# Fitting an antibody to a charged surface of ribosomal protein uS15

How does an antibody grip a surface where acidic and basic side chains lie side by side, mixed with nonpolar groups and exposed backbone? Water already suits the polar groups, so a binder that covers them has to offer partners in return. That was the problem posed by a site of helices and loops on the small ribosomal subunit protein uS15 from Synechococcus elongatus.

The target sequence was: MSLTQARKQEIFEAYQIHPTDTGSADVQVAVLSERISRLSQHLQQNKKDFASRTGLLRLIGQRKRLLAYILKQDRDRYKALIERLGIRG

The starting antibody Fv was: VH: QVQLVQSGAEVKKPGASVKVSCKAFGYTFTNSQIHWVRQAPGQGLEWVGWINPRNGNTNYAQKFQGRVTMTRDTSISTAYMELSRLRSDDTAVYYCARLKPRTEAFDIWGQGTMVTVSS VL: DIQMTQSPSSVSASVGDRVTIACRASESIKNLLNWYQQRPGKAPQLLIYAADLLASGVPSRFSGSGSGTDFTLTINSLQPEDFATYYCQQANKDPLTFGGGTKLEIK

This is the structural model for those sequences.
Amino acid sequence: MSLTQARKQEIFEAYQIHPTDTGSADVQVAVLSERISRLSQHLQQNKKDFASRTGLLRLIGQRKRLLAYILKQDRDRYKALIERLGIRG
Amino acid sequence: QVQLVQSGAEVKKPGASVKVSCKAFGYTFTNSQIHWVRQAPGQGLEWVGWINPRNGNTNYAQKFQGRVTMTRDTSISTAYMELSRLRSDDTAVYYCARLKPRTEAFDIWGQGTMVTVSS
Amino acid sequence: DIQMTQSPSSVSASVGDRVTIACRASESIKNLLNWYQQRPGKAPQLLIYAADLLASGVPSRFSGSGSGTDFTLTINSLQPEDFATYYCQQANKDPLTFGGGTKLEIK
């Protein structure tokens, strides 16, 4: 499920510090988390939408890889990010 | 535009409980943790803990474990902090503040709620 | 827990002066250090984040510097509205802890 431009901008403003490579990964995790949440909610009401289910698994995999990258760079940053987003590491 | 509005001042006796509310305006309440910070008269700032409104998870400073409970009601965009078994040294202004992720800064503060504990 | 030590505890200065306030962490907090201004009777307000970035609306006479364990807040050309108490806060890990504060008084 795609996000509106306004919603993307809200997430960017919440999670941006300034242009850095490390800030880029955290922002991507935040955007993916919103997309995962919306798609999961959609699938609770549309259980036979197998294309959306495949899409959900792909987004979860993408977020997991980004989280692994963040964890390798900075364990404290990873821990803070998952706590602030309310996701499981 | 964006603001946190807290409940009014409270006067309590030792041993009682107090529940302070913090209502969010102008942003999506579930997007940001609410932290509670207190300040005794003439003293510095002391972190009490946080609640994540998205899932209700909490984290409390060790000093307050067993005496503080933080909750929220997402339908009215309101966070609560309840402190029990009050002592005179709990007299303080209690602030709620919004955490901005990554900077981990408190970018919006409530006006504060004075809680006075006296016999 | 990361302990934050602020110095001096108070400073007396005149309008137009340059004032420097120090903050030291008990362990490295990288650049994850925030500064707040608290005027009497008011809630704290965010002044500086990530050690050296000014919050929105904060005048350029405020600046921050430092990394690791040692940080400074500098106020150039002090104005009447700058007489307040200043707090540092480490942002590296929970519990998010504050320095003891520095009260800036008019001479």

Every structure and every effect on binding here was a computer prediction, and none was measured. Binder residues carry H: or L: for the heavy or light chain, numbered sequentially along each, and target residues have no prefix.

In the starting model, H:Q33, H:L99, H:P101, H:E104 and L:D94 gathered around the target's R84. CDR-H3 also reached the backbone from E13 to Y15, while CDR-H1 met R7 and E10. Each trial made one mutation in the template, meaning the best design up to that point, and was judged against it.

## Trial 1: Q to I at position H:33

For Q to I at position H:33, the computed call was far worse binding. This CDR-H1 glutamine had rested against R84 and hydrogen bonded to both that residue and the backbone of E83. With isoleucine, the model could not place the binder reliably. An isoleucine side chain cannot form hydrogen bonds, which probably explained the setback.

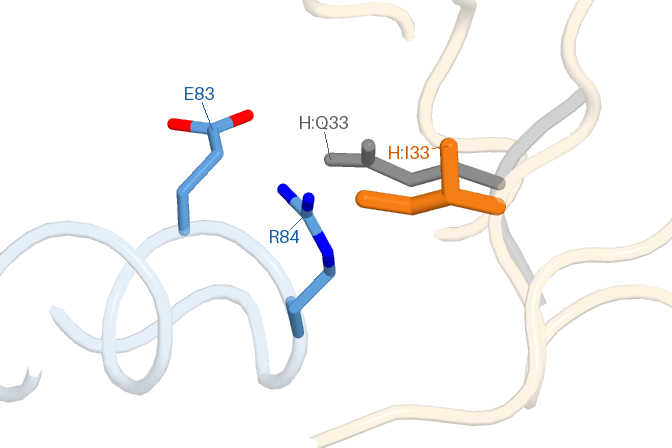
Q to I at position H:33 near E83 and R84, with the old side chain in gray, the new one in orange and target residues in blue. These views use one predicted model apiece and draw its polar contacts as dashes; the description keeps to bonds found in a majority of the models.

## Trial 2: L to Q at position H:99

The mutation L to Q at position H:99 greatly weakened predicted binding relative to the template. The leucine, in CDR-H3, had lain against R84, and the variant gave no trustworthy arrangement. Arginine has a hydrocarbon stem as well as a charge, and a polar amide may have made a poorer surface for it to rest on.

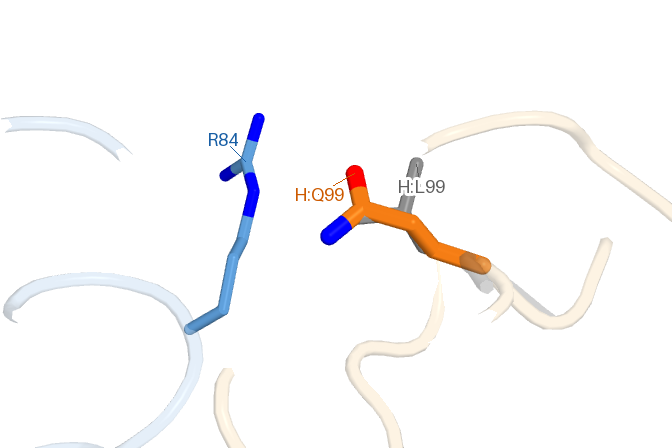
L to Q at position H:99 beside R84, with the variant laid onto the earlier design's pose.

## Trial 3: S to V at position H:32

Modelled engagement of the target intensified with S to V at position H:32. The CDR-H1 serine had made no consistent contact, and valine only grazed A14. Elsewhere, L:N92 gained a hydrogen bond to D76. Valine may have steadied its loop, but so light a touch did not clearly explain the gain. H:V32 entered the template.

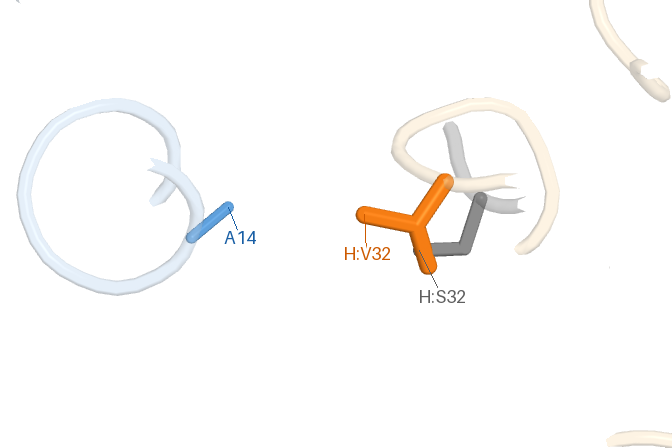
S to V at position H:32, shown with A14.

## Trial 4: K to R at position H:100

With K to R at position H:100, the modelled variant seemed to bind far less strongly than the template. The CDR-H3 lysine had donated hydrogen bonds to the backbone of E13, A14 and Q16, where a helix gave way to a loop. Arginine kept the charge but yielded no dependable complex. Its broad, flat tip presumably fitted those carbonyls less well than lysine's compact ammonium group.

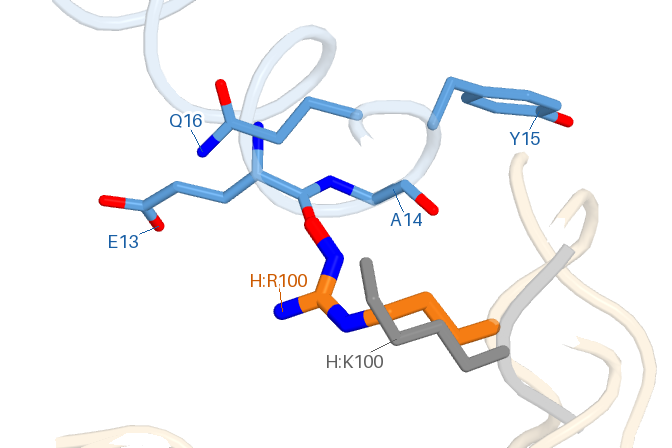
K to R at position H:100, shown with E13, A14, Y15 and Q16.

## Trial 5: N to R at position L:92

Predicted affinity increased following N to R at position L:92. The CDR-L3 asparagine had hydrogen bonded to D76, whereas arginine lay against D76 and formed salt bridges with it and D74. A long, positive side chain apparently suited this acidic patch. Meanwhile, H:R54 gained a hydrogen bond to the L85 backbone and no longer sat near the like charge of R7. L:R92 was carried forward.

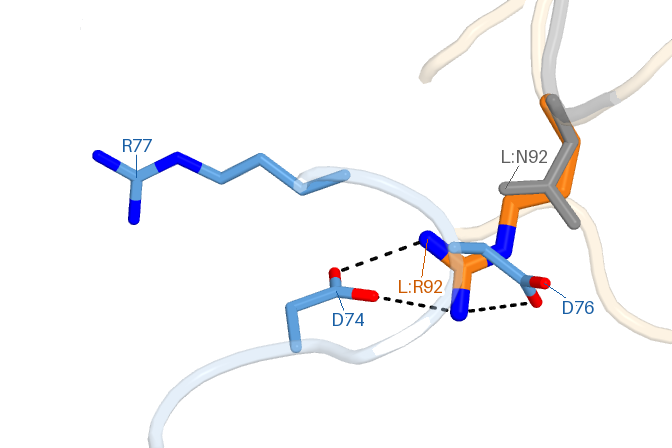
N to R at position L:92 near D74, D76 and R77.

## Trial 6: E to D at position H:104

With E to D at position H:104 installed, the antibody was expected to be a much inferior binder. The CDR-H3 glutamate had formed a salt bridge with R84, and the variant's placement was too uncertain to read. Aspartate offers the same charge on a chain one carbon shorter, so reach may have mattered.

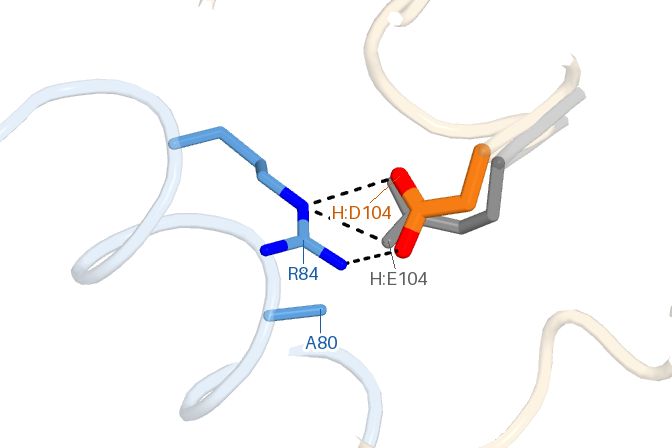
E to D at position H:104 near A80 and R84.

## Trial 7: E to Q at position H:104

For E to Q at position H:104, the prediction was far worse binding. Glutamine kept the length but reduced the salt bridge with R84 to a hydrogen bond. H:R54 also lost its backbone bond to L85, and H:K100 those to A14 and Q16. New packing of H:P101 on A14 and L:K93 on D76 did not compensate. Taken with the aspartate result, this suggested that both charge and length counted.

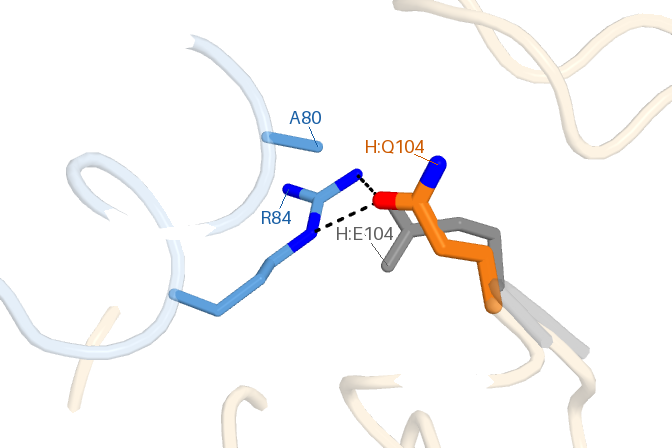
E to Q at position H:104 near A80 and R84.

## Trial 8: L to K at position L:53

The mutation L to K at position L:53 sharply weakened computed binding. The CDR-L2 leucine had only brushed I17, and lysine found no lasting partner. L:K30 gained a salt bridge with D76, but hydrogen bonds from H:Q33, H:R54 and H:K100 to the backbone of E83, L85 and Q16, respectively, disappeared. The local change hardly explained so large a penalty, and the distant losses hinted that the whole binder had shifted.

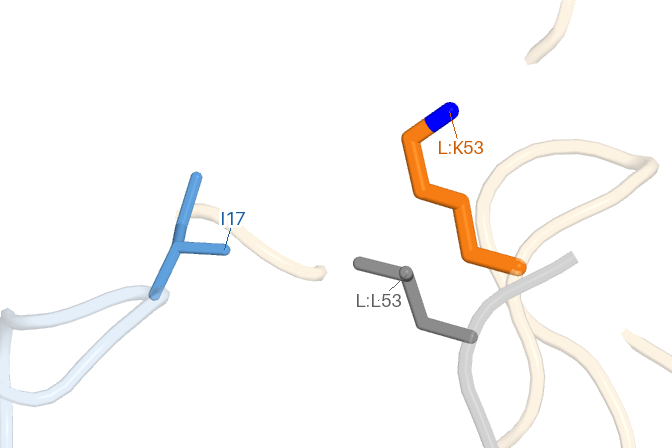
L to K at position L:53, shown with I17.

## Trial 9: P to Y at position H:101

Predicted engagement waned steeply with P to Y at position H:101. The proline had nestled against Y15 and R84, and with tyrosine no credible binding geometry emerged. The larger ring may have lacked room, or CDR-H3 may have depended on proline to hold its shape.

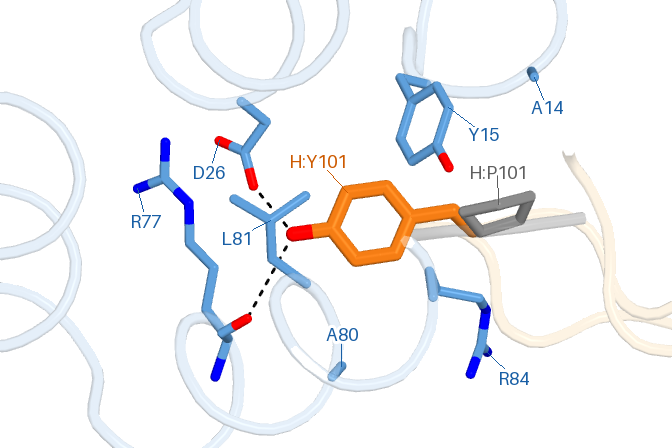
P to Y at position H:101 among A14, Y15, D26, R77, A80, L81 and R84.

## Trial 10: N to L at position H:31

With N to L at position H:31, the modelled variant appeared to bind more strongly than the template. The CDR-H1 asparagine had hydrogen bonded to R7. Leucine instead settled against E10, I11, A14 and Y15, and its backbone hydrogen bonded to Y15. The backbone of H:T28 also gained a bond to E10. Covering the nonpolar part of this helix face was probably worth more than the polar contact it replaced. H:L31 joined the template.

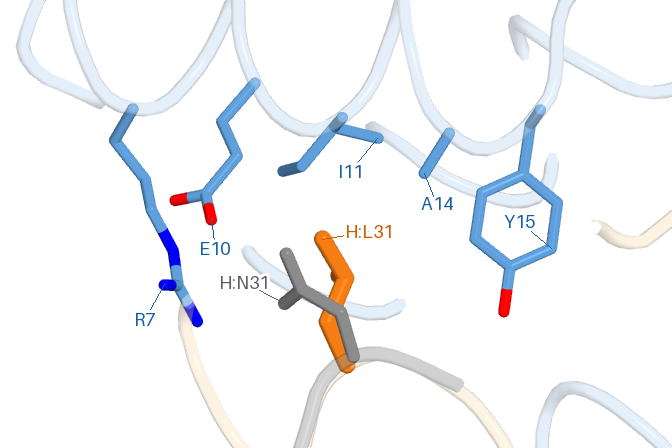
N to L at position H:31, shown with R7, E10, I11, A14 and Y15.

## Trial 11: R to N at position H:102

Computed affinity decreased greatly following R to N at position H:102. Asparagine preserved this CDR-H3 residue's hydrogen bond to the Y15 backbone and its packing against I17 and D26. Gone were the salt bridges with D21 and D26, the hydrogen bond to S24 and the packing against Y15. Those interactions had apparently outweighed any repulsion between the arginine and nearby R77.

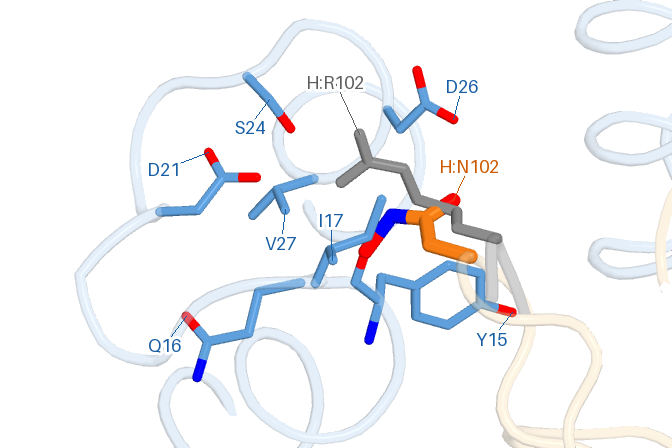
R to N at position H:102 among Y15, Q16, I17, D21, S24, D26 and V27.

## Trial 12: N to D at position H:52

With N to D at position H:52 in place, the antibody was predicted to be a roughly equivalent binder. The CDR-H2 asparagine had hydrogen bonded to the R84 backbone, while aspartate merely skimmed G86. However, H:R54 picked up a bond to that backbone and leaned on L85, and H:E104 packed against R84, although H:L31 lost its packing on Y15. Gains and losses seemed to cancel, and the template kept asparagine.

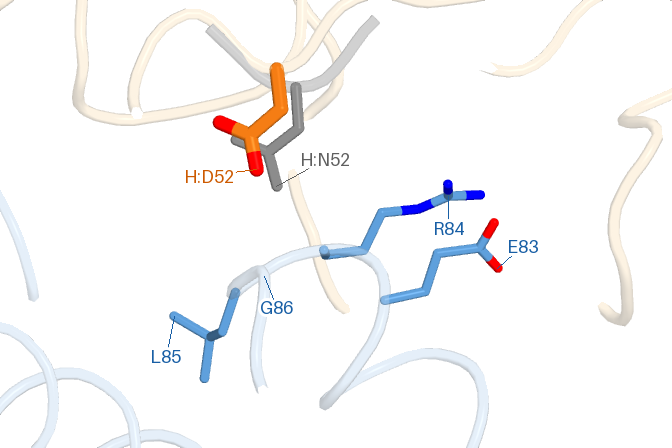
N to D at position H:52 near E83, R84, L85 and G86.

## Trial 13: L to R at position H:31

For L to R at position H:31, the computed call was worse binding. Arginine still lay against E10 and formed salt bridges with E10 and E34, but it gave up leucine's contacts with I11, A14 and Y15 and brought positive charge close to R7. As in the comparison with asparagine, nonpolar coverage seemed more valuable here than polar pairing.

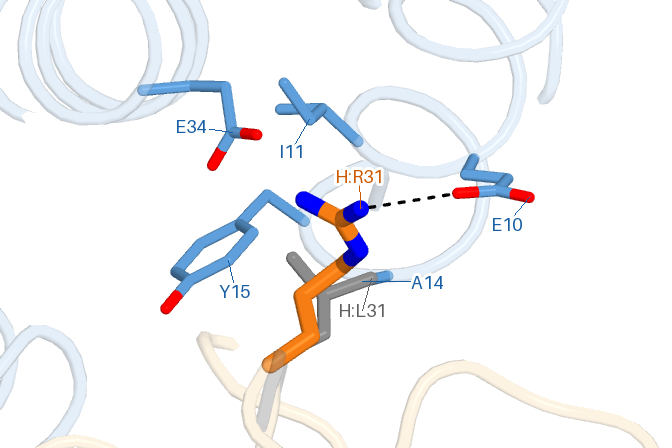
L to R at position H:31, shown with E10, I11, A14, Y15 and E34.

## Trial 14: D to K at position L:94

The mutation D to K at position L:94 weakened predicted binding. The CDR-L3 aspartate had formed a salt bridge with R84 while sitting near the like charge of E83. Lysine switched partners, lying against E83 and pairing with its charge. The link to R84 was apparently the more useful one, even with an acidic neighbour.

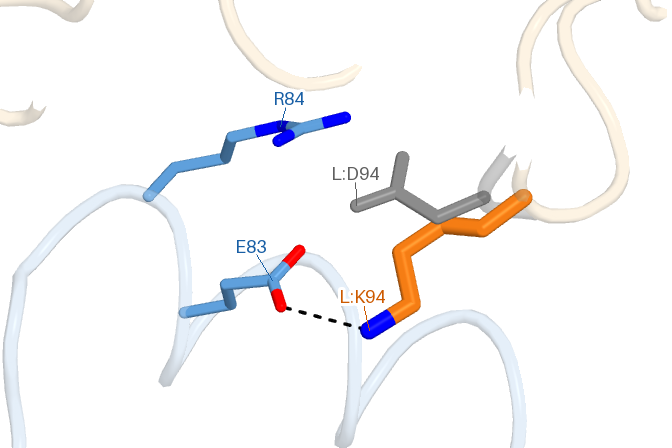
D to K at position L:94 beside E83 and R84.

## Trial 15: E to D at position H:104

When E to D at position H:104 was made in the template carrying H:L31, modelled engagement waned, though less steeply than in trial 6. This time aspartate retained the salt bridge with R84, but H:P101 lost its packing against R84 and L:R92 its salt bridge with D74. Keeping the pair with a shorter side chain may have pulled other contacts out of line.

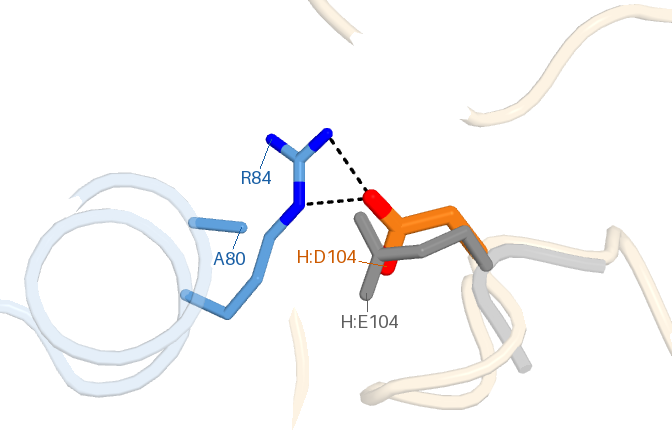
E to D at position H:104, shown with A80 and R84.

## Trial 16: H to Q at position H:35

With H to Q at position H:35, the modelled variant seemed to bind about as strongly as the template. Histidine and glutamine each made only glancing contact with R84, so this CDR-H1 position probably contributed little directly. The template kept histidine.

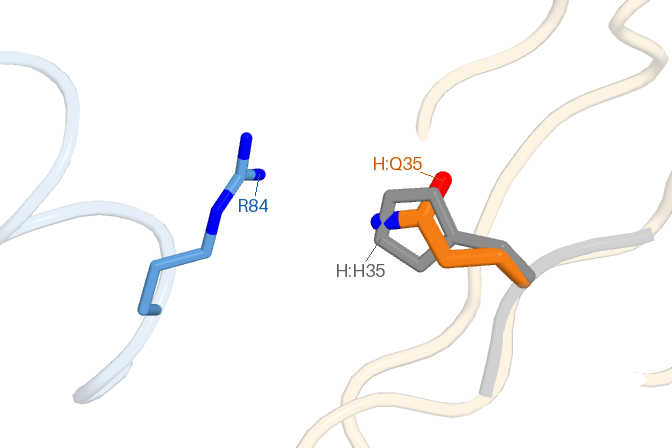
H to Q at position H:35 near R84.

## The overall best design

The best design combined S to V at position H:32, N to R at position L:92 and N to L at position H:31. Its predicted binding was far better than that of the start, and its interface was modelled with confidence.

Its sequence was: VH: QVQLVQSGAEVKKPGASVKVSCKAFGYTFTLVQIHWVRQAPGQGLEWVGWINPRNGNTNYAQKFQGRVTMTRDTSISTAYMELSRLRSDDTAVYYCARLKPRTEAFDIWGQGTMVTVSS VL: DIQMTQSPSSVSASVGDRVTIACRASESIKNLLNWYQQRPGKAPQLLIYAADLLASGVPSRFSGSGSGTDFTLTINSLQPEDFATYYCQQARKDPLTFGGGTKLEIK

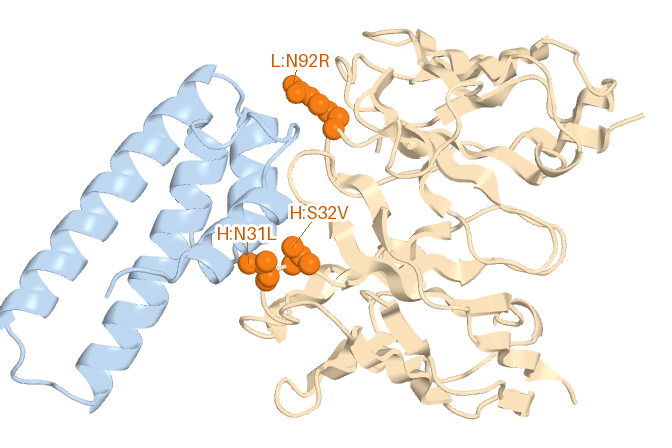
The whole final complex, with the target in pale blue, the binder in pale orange and the side chains that differ from the start as orange spheres.

## What this target wanted from a binder

The predictions favored a closely fitted set of partners around R84: a hydrogen-bonding amide at H:33, leucine at H:99, proline at H:101, the length and charge of glutamate at H:104, and an acid at L:94.

Positive charge was favored where its shape suited the partner. That meant lysine at H:100 for the backbone at the helix end, arginine at H:102 for D21 and D26, and arginine at L:92 for D74 and D76. On the helix face bearing I11, A14 and Y15, the models preferred nonpolar leucine at H:31, with valine beside it at H:32. H:35 and H:52 each tolerated the one substitution tried.

The changes to avoid, by these predictions, were disturbing the close partners of R84, replacing leucine with a positive residue at H:31 or L:53, and treating side chains of equal charge as interchangeable. A new salt bridge was a poor trade when it cost broad nonpolar packing or the link to R84.